Designing an antibody Fv against a Bacillaceae protein of unknown function

A tryptophan on a strand of the target, a Bacillaceae protein of unknown function, offers a broad aromatic face amid polar and charged loops. The binder facing it is an antibody Fv, with heavy and light variable domains called VH and VL. All structures and binding effects here are predicted by computation, not measured at the bench.

Target sequence: MKIRITEGRGWYTDKVGEVFDVVGRWGSHKYIVNNNGDTENYFVSDGYCEIVDESNSEADAINSPQHYTNGRFETIEIIEEITKGYDNGYVSYCVGNALKYLARAPYKHGEPTEDLRKAAKYIEFAIEHLAKEGE

Starting design: VH: QVHLQQSGAELMKPGASVKISCKATGYSIIDYAMEWVKQRPGHGLEWLGEILLLYRVRHYNEKFKGKATFTTDTSSNTAYMQLSSLTSEDSAVYYCSRRDSETGDDYWGQGTSVTVSS VL: DIVMTQATPSIPVTPGESVSISCRSNKSVQSKSGTDYLYWFLQRPGQSPRLLIFRASERASGVPDRFSGSGSGTAFTLRISRVEAADVGIYFCLQDYDTPNTFGAGTKLELK

Predicted structure:
């Protein structure tokens, strides 16, 4: 997804008309964008920009079906069972947090998409870490 | 049982630097924005900025850019704010806070008093 | 920056009275979806701020229903019915629509 700046503010004061890649959302009113490959990301309030490309939406990246065995499981039991399969402590931590957000998303009123995006972000952190460990 | 525990009061000389800690319990500081707020008598509350590790956001209020620096230690689940080149205008109570714009969740540290004297 | 103005620095009250506290912004704090990112806090002496109202009109957990928020866009009101002694302190509005987040200067509620 991409946005175009329509009103200059703060860090984007001189950037009206510029287009940025959306890398996430913060609440329902802010986009998280990357500015020209900077190591840190920035907020843009929704009233100061417009959507100009909805392809590759974050929702599509985080929509994954889950399968459970017959019977009821507590979320913590599922997290423990799945995370046992990871040798790397940081990767196991990231997967555990991703599972937490996946389990929470159906019950958060107004913004289930936000929790799904958080889960996807933890999966990205795990992948990035594994790439660095492999050199 | 979210709790934010800040470091104790600091008496500092002009020109020095000070580092304030905010230890979080009951959640991971990676998952939520940590905000920093300054309160001087007669000046109300000023938002210093925020750090959100999950999305690699570190945003300073331009008024305090170069004055305040935010860091974290994820192994101890602790956020830090350093104030540099202290002047009497830096004498204040400083809070860390975890707020969410969409919910009524609201957690503040107890405040850290910094006093800068000659 | 969005400037938040609380025009009244202090309001003397008698327990049992109702009071209103105003907050205005120089720019809209309303998102495209129509949500107002306006917040009310109470700070009692020697304490950290405590959230009373989020998103202009929603009460935070544990806040009595005699606190209510109203308004939209650039003008907001906190109403306190049947003021109690525990309600004394400084009331701040905050906008969290656009970075940097900004507070009003505060309105002190004092017993007569």
């Amino acid at each position: 997804m991409k946005i175009r700046i329509t009103e200059g503010r703060g860090w984007y004061t001189d950037k009206v008309g510029e287009v940025f890649d959306v890398v996430g959302r913060w609440g329902s009113h802010k986009y998280i964008v990357n500015n020209n490959g900077d190591t840190e990301n920035y907020f843009v309030s929704d009233g100061y920009c417009e959507i100009v490309d909805e392809s590759n939406s974050e929702a599509d990246a985080i929509n994954s079906p889950q399968h459970y065995t017959n019977g009821r499981f507590e979320t913590i039991e599922i997290i423990e069972e799945i995370t046992k399969g990871y040798d790397n402590g940081y990767v196991s931590y990231c997967v555990g947090n991703a599972l937490k957000y996946l389990a929470r998303a159906p019950y958060k009123h107004g913004e289930p998409t936000e929790d799904l995006r958080k889960a996807a972000k933890y999966i990205e952190f795990a992948i990035e870490h594994l790439a660095k460990e492999g050199e | 049982q979210v709790h934010l525990q800040q470091s104790g009061a600091e008496l500092m000389k002009p020109g020095a630097s000070v580092k304030i800690s905010c230890k979080a319990t009951g959640y991971s500081i990676i998952d939520y924005a940590m905000e920093w707020v300054k309160q001087r008598p007669g000046h109300g509350l000023e938002w210093l900025g925020e750090i959100l590790l999950l999305y690699r956001v570190r945003h300073y209020n331009e008024k305090f850019k170069g004055k305040a620096t935010f860091t974290t230690d994820t192994s101890s689940n602790t956020a830090y704010m350093q104030l540099s080149s202290l002047t009497s205008e830096d004498s204040a109570v400083y809070y860390c806070s975890r707020r969410d714009s969409e919910t009524g969740d609201d957690y503040w540290g107890q405040g850290t008093s910094v006093t800068v004297s000659s | 920056d969005i400037v938040m103005t609380q025009a009244t620095p202090s309001i003397p009250v008698t327990p049992g009275e109702s009071v209103s506290i105003s907050c205005r912004s120089n720019k809209s704090v309303q998102s495209k979806s129509g949500t107002d990112y306006l917040y009310w806090f109470l700070q009692r002496p020697g304490q950290s701020p405590r959230l009373l109202i989020f998103r202009a009109s929603e009460r935070a957990s544990g806040v009595p229903d005699r606190f209510s928020g109203s308004g939209s866009g650039t003008a907001f009101t906190l109403r306190i019915s049947r003021v109690e002694a525990a309600d004394v302190g400084i009331y701040f509005c905050l906008q969290d629509y656009d970075t940097p987040n900004t507070f009003g200067a505060g309105t002190k509620l004092e017993l007569k």

Numbering runs sequentially along each chain, not by an antibody scheme. Each step mutates the baseline, meaning the best design so far.

Step 1 pairs VH S28P with VL D98Y. VH Ser28 has no stable target contact, while VL Asp98, in CDR-L3, forms a salt bridge with target Arg9, hydrogen-bonds to Ser45 and rests against Ser45 and Tyr48. Gain, loss or no change?

Prediction: A large loss. VL Tyr98 lies against target Gly47 and Tyr48 without either polar link, and VH Pro28 only grazes target Lys100. Losing the charge pair is a likely cause, though the proline may contribute.

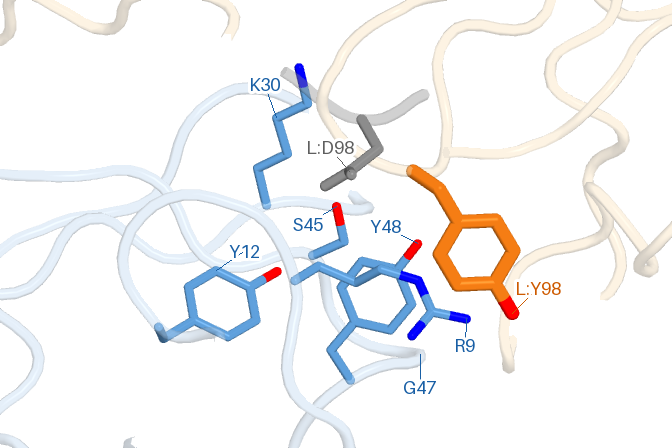
VL D98Y near target Arg9, Ser45, Gly47 and Tyr48, with the old side chain gray, the new one orange and target residues blue. Each close-up shows one of several predicted models, with close polar atoms joined by dashes; a bond that most other predictions lack is treated as absent in the text.

Step 2 combines VH D31E and VL S31Y. VH Asp31 brushes target Lys100, and VL Ser31, in CDR-L1, sits against target His29. Is this variant a poorer binder than the baseline?

Prediction: Yes, much poorer. No reliable pose emerges, so its contacts cannot be read. Tyrosine may be too bulky for the serine's place, but neither mutation is tested alone.

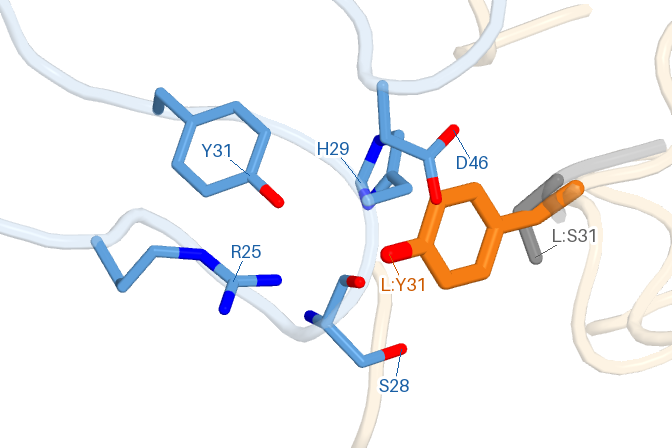
VL S31Y laid onto the earlier pose, near target Ser28, His29 and Asp46.

Step 3 makes VH D31N and VH L52I. VH Asp31, in CDR-H1, has only its faint contact with target Lys100, while VH Leu52, in CDR-H2, leans on target Trp26. Tighter or looser binding?

Prediction: Tighter, and both mutations enter the baseline. In a shifted pose, VH Ile52 reaches target Phe43 as well as Trp26, and VH Ala33 also meets Trp26. VH Asn31 makes no lasting contact. Fuller coverage of the aromatic patch is a plausible reason, although the credit belongs to the pair.

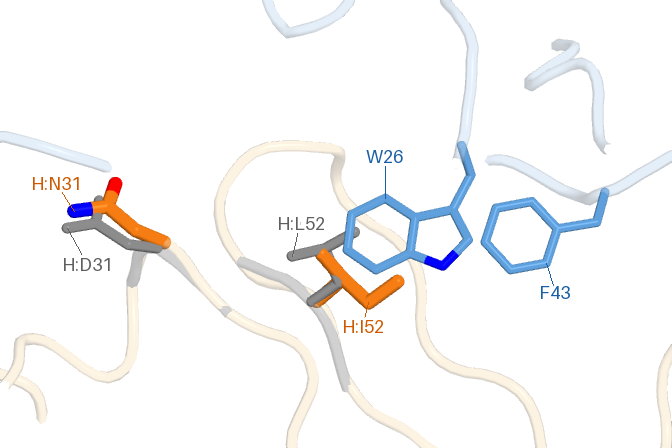
VH D31N and L52I with target Trp26 and Phe43, the old binder laid onto the new pose.

Step 4 tries VH I52L with VH R56N. VH Ile52 touches target Trp26 and Phe43, and VH Arg56, also in CDR-H2, shares a backbone-to-backbone hydrogen bond with target Asn41. These mutations would impair recognition: true?

Prediction: True, recognition would be impaired. The pose moves, VH Leu52 keeps only Trp26, and VH Asn56 holds no target contact. VH Tyr55 leaves target Trp26, and VH His59 leaves target Tyr42. Either mutation could underlie this thinning of contacts.

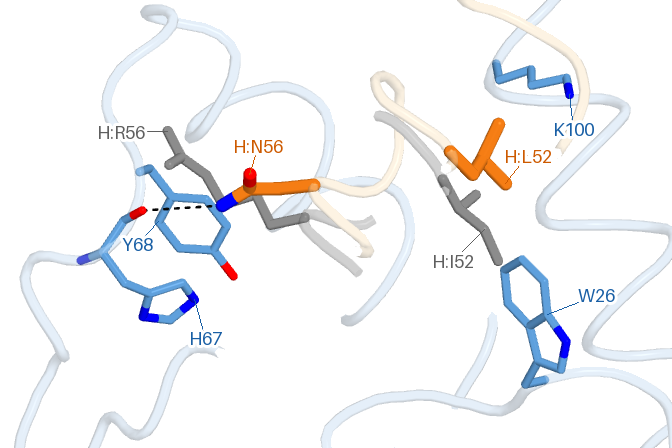
VH R56N and I52L with target Trp26, His67, Tyr68 and Lys100, the old binder laid onto the new pose.

Step 5 takes VH R56N alone, replacing the arginine whose backbone bonds to target Asn41. What is the verdict?

Prediction: Strongly detrimental. As the pose shifts, VH Asn56 merely skims target Thr39 and Asn41, and VH His59 again leaves target Tyr42. Asparagine may favor a loop shape that breaks the backbone bond. The penalty is milder in step 4, so isoleucine at VH 52 need not beat leucine in every setting.

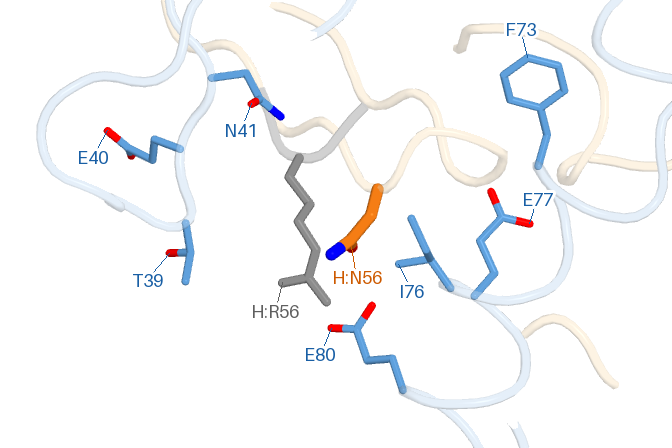
VH R56N near target Thr39, Glu40 and Asn41.

Step 6 joins VH I52P to VL S28H. VH Ile52 spans target Trp26 and Phe43, while VL Ser28 just reaches target Tyr48. Is the effect on affinity positive, negative or null?

Prediction: Strongly negative. VH Pro52 retains Trp26 but not Phe43, and VL His28 remains marginal. The altered pose brings VL Lys32 against target Gly47 but separates VH His59 from target Tyr42 and VL Ser31 from target His29. Proline may distort CDR-H2, though its effect is not isolated.

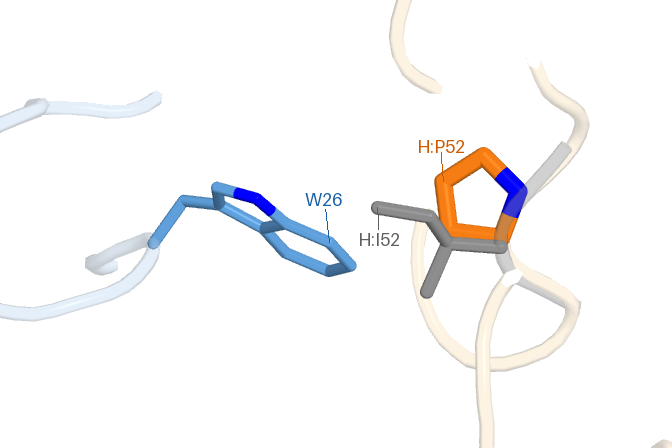
VH I52P beside target Trp26, the old binder laid onto the new pose.

Step 7 is VL Y37F. This CDR-L1 tyrosine hydrogen-bonds to target Ser28 and lies against His29. Gain, loss or no change?

Prediction: Essentially no change, and the baseline keeps tyrosine. VL Phe37 loses the hydrogen bond but still meets His29, while a pose shift lets VL Lys32 touch target Gly47. The hydroxyl seems dispensable, perhaps because water can replace it.

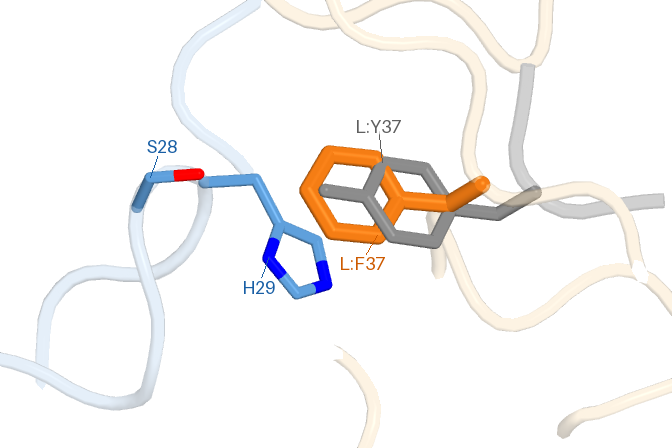
VL Y37F beside target Ser28 and His29.

Step 8 reverses two charges with VH R56E and VH E102K. VH Arg56 has its backbone bond to target Asn41. VH Glu102, in CDR-H3, touches target Gly27 and hydrogen-bonds to the backbone and side chain of target Ser28. Is this variant a poorer binder?

Prediction: Yes, poorer. In the shifted pose VH Glu56 keeps the backbone bond, but VH Lys102 trades the old contacts for a salt bridge with target Glu77. VL Tyr37 gains a hydrogen bond to target His29. The new links may not repay the loss at Ser28, though this step cannot separate the mutations.

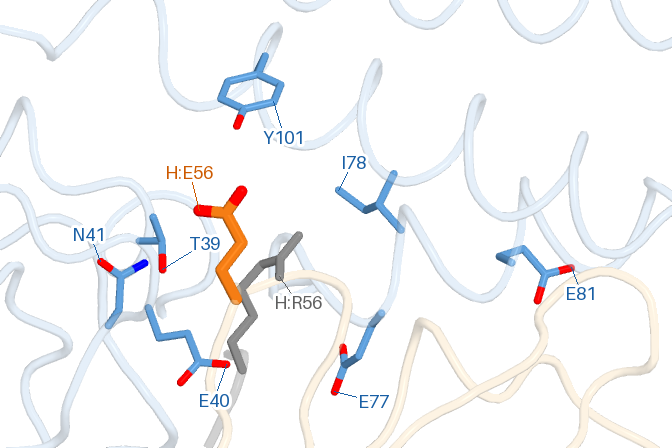
VH R56E with target Thr39, Glu40, Asn41 and Glu77.

Step 9 changes neighbours with VH R56L and VH V57Y. The arginine bonds through its backbone to target Asn41, and the valine nestles against Asn41 and Phe43. Tighter or looser binding?

Prediction: Much looser. VH Leu56 scarcely reaches target Thr39, and VH Tyr57 settles on Thr39 and Tyr42. With the pose displaced, VH Tyr55 loses its backbone bond to target Asn41, and VH Lys65 replaces VH Arg58 as the salt-bridge partner of target Glu40. Together the mutations appear to pull CDR-H2 out of register.

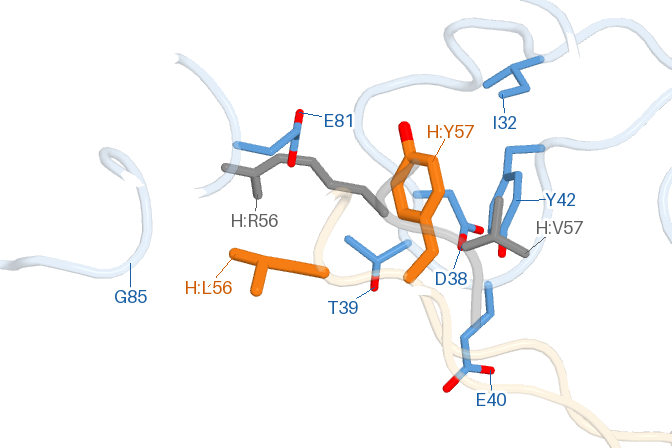
VH R56L and V57Y near target Thr39, Glu40 and Tyr42.

Step 10 is VL D98E, lengthening the aspartate that pairs with target Arg9 and contacts Ser45 and Tyr48. This mutation would impair recognition: true?

Prediction: Not true; recognition would improve, and the mutation joins the baseline. VL Glu98 gives up Ser45 but keeps the salt bridge, lies against Arg9 and Tyr48, and hydrogen-bonds to Tyr48. The pose adjusts, and VL Lys32 meets target Gly47. The extra methylene probably gives a better reach while preserving the charge that tyrosine removes in step 1.

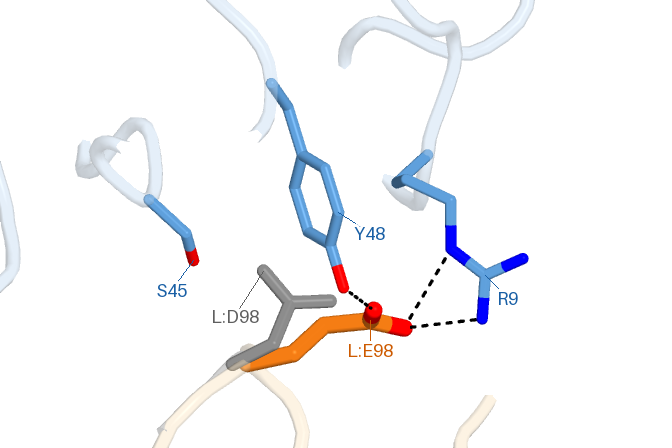
VL D98E with target Arg9, Ser45 and Tyr48, the old binder laid onto the new pose.

Step 11 applies VH R56E alone, at the position whose backbone bonds to target Asn41. What is the verdict?

Prediction: Neutral, so arginine stays. In a shifted pose, VH Glu56 preserves that bond and adds a salt bridge with target Lys100. The backbone bond, absent in the asparagine and leucine variants, seems to matter more than charge. This also points to VH E102K as the liability in step 8, although the baseline differs.

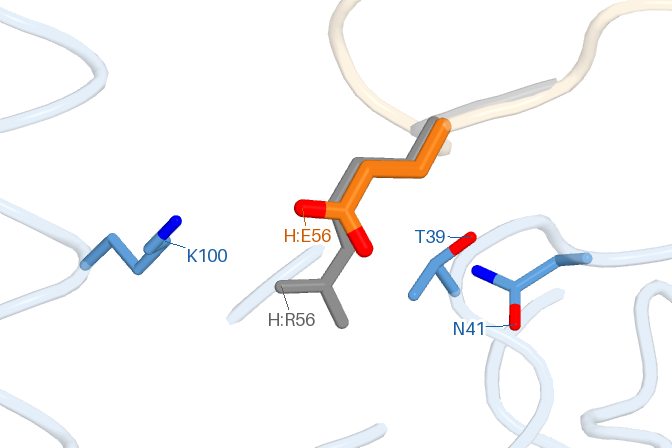
VH R56E with target Thr39, Asn41 and Lys100, the old binder laid onto the new pose.

Step 12 combines VL K32Y and VL F54E. VL Lys32, in CDR-L1, hydrogen-bonds with target Asp46 and the backbone of Cys49, and rests against Asp46 and Gly47. VL Phe54 is a framework residue without a regular target contact. Is the effect on affinity positive, negative or null?

Prediction: Strongly negative. The variant cannot be placed on the target with confidence. Losing the lysine's hydrogen bonds could be responsible, as could putting a charge into the framework.

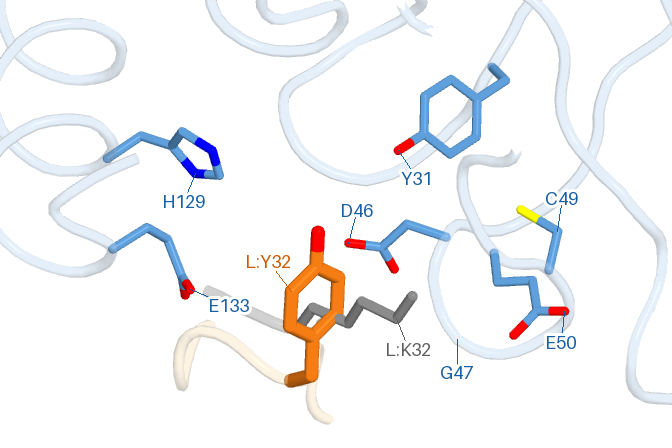
VL K32Y laid onto the earlier pose, near target Asp46, Gly47 and Cys49.

Step 13 is VH L53K, at a CDR-H2 leucine with no persistent target contact. Gain, loss or no change?

Prediction: No real change, and leucine stays. VH Lys53 also finds no partner, although the pose moves and VH Arg56 gains a hydrogen bond to the backbone of target Thr39. This side chain probably lies outside the working interface.

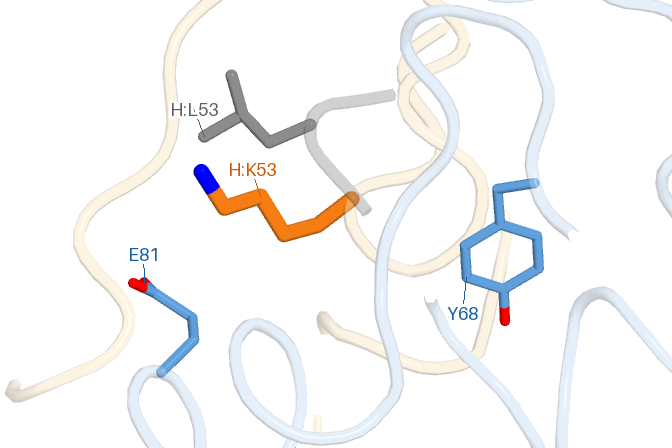
VH L53K with target Tyr68 and Glu81.

Step 14 makes VH Y32R in CDR-H1, where the tyrosine does not consistently touch the target. Is this variant a poorer binder?

Prediction: No, about equivalent, and the baseline stands. VH Arg32 is likewise unengaged, which may explain the tolerance. The pose shifts and VL Ser31 leaves target His29 at no evident cost.

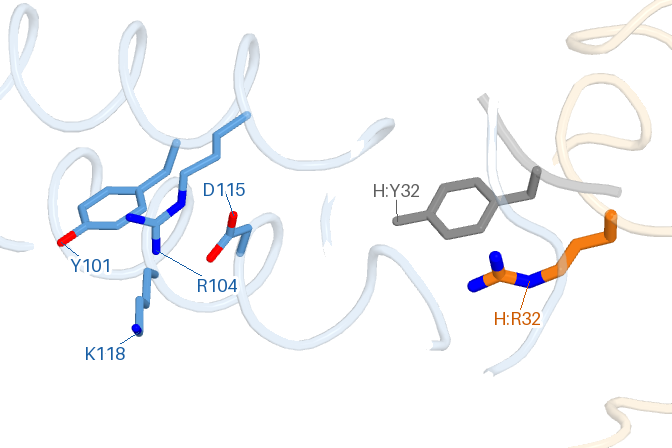
VH Y32R with target Tyr101, Arg104, Asp115 and Lys118.

Step 15 is VH L54F. This CDR-H2 leucine rests on Ile76 in a target helix. Tighter or looser binding?

Prediction: Neither, really, so leucine remains. In the altered pose VH Phe54 leaves Ile76 and only grazes target Tyr68, suggesting that the helix contact contributes little.

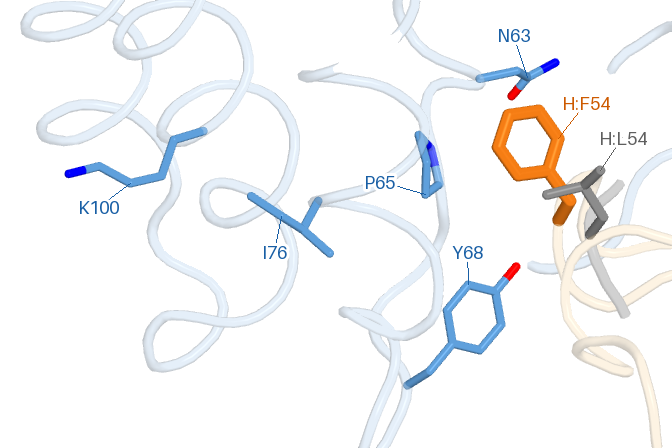
VH L54F with target Tyr68 and Ile76.

The best design overall carries VH D31N, VH L52I and VL D98E. It is predicted to bind far better than the start, and its interface is modelled with confidence.

Final design: VH: QVHLQQSGAELMKPGASVKISCKATGYSIINYAMEWVKQRPGHGLEWLGEIILLYRVRHYNEKFKGKATFTTDTSSNTAYMQLSSLTSEDSAVYYCSRRDSETGDDYWGQGTSVTVSS VL: DIVMTQATPSIPVTPGESVSISCRSNKSVQSKSGTDYLYWFLQRPGQSPRLLIFRASERASGVPDRFSGSGSGTAFTLRISRVEAADVGIYFCLQDYETPNTFGAGTKLELK

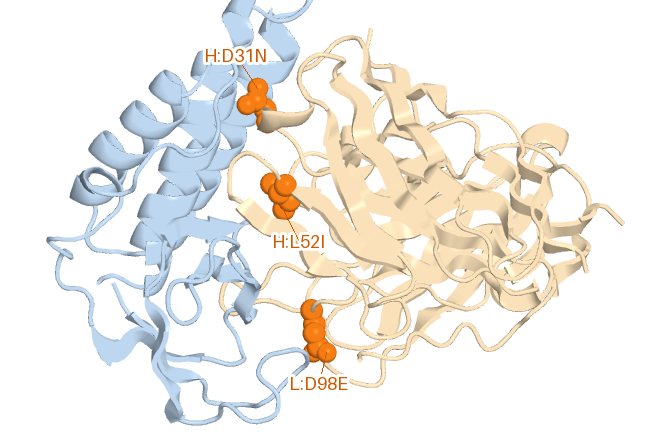
The final complex, with the target pale blue, the binder pale orange and the side chains changed from the start as orange spheres.

On VH, the predictions favor hydrophobic cover for target Trp26 and Phe43, supplied by VH Ala33, Ile52, Tyr55 and Val57, with the isoleucine's gain seen alongside VH Asn31. VH 56 should preserve the backbone bond to target Asn41, as arginine and glutamate do. Glutamate appears preferable at VH 102, facing target Ser28.

On VL, they favor an acid at position 98 opposite target Arg9, with glutamate ahead of aspartate, while either tyrosine or phenylalanine serves at VL 37. A small VL 31 and a lysine at VL 32 look prudent, though that evidence comes from paired mutations. VH Arg58 and VL Lys27, Asp96 and Tyr97 also carry modelled contacts but remain untested.

The predictions show no benefit from the mutations tried at VH 32, 53 and 54. They argue against asparagine at VH 56 and, less certainly, against proline at VH 52, the leucine and tyrosine pair at VH 56 and 57, and tyrosine at VL 31, 32 or 98.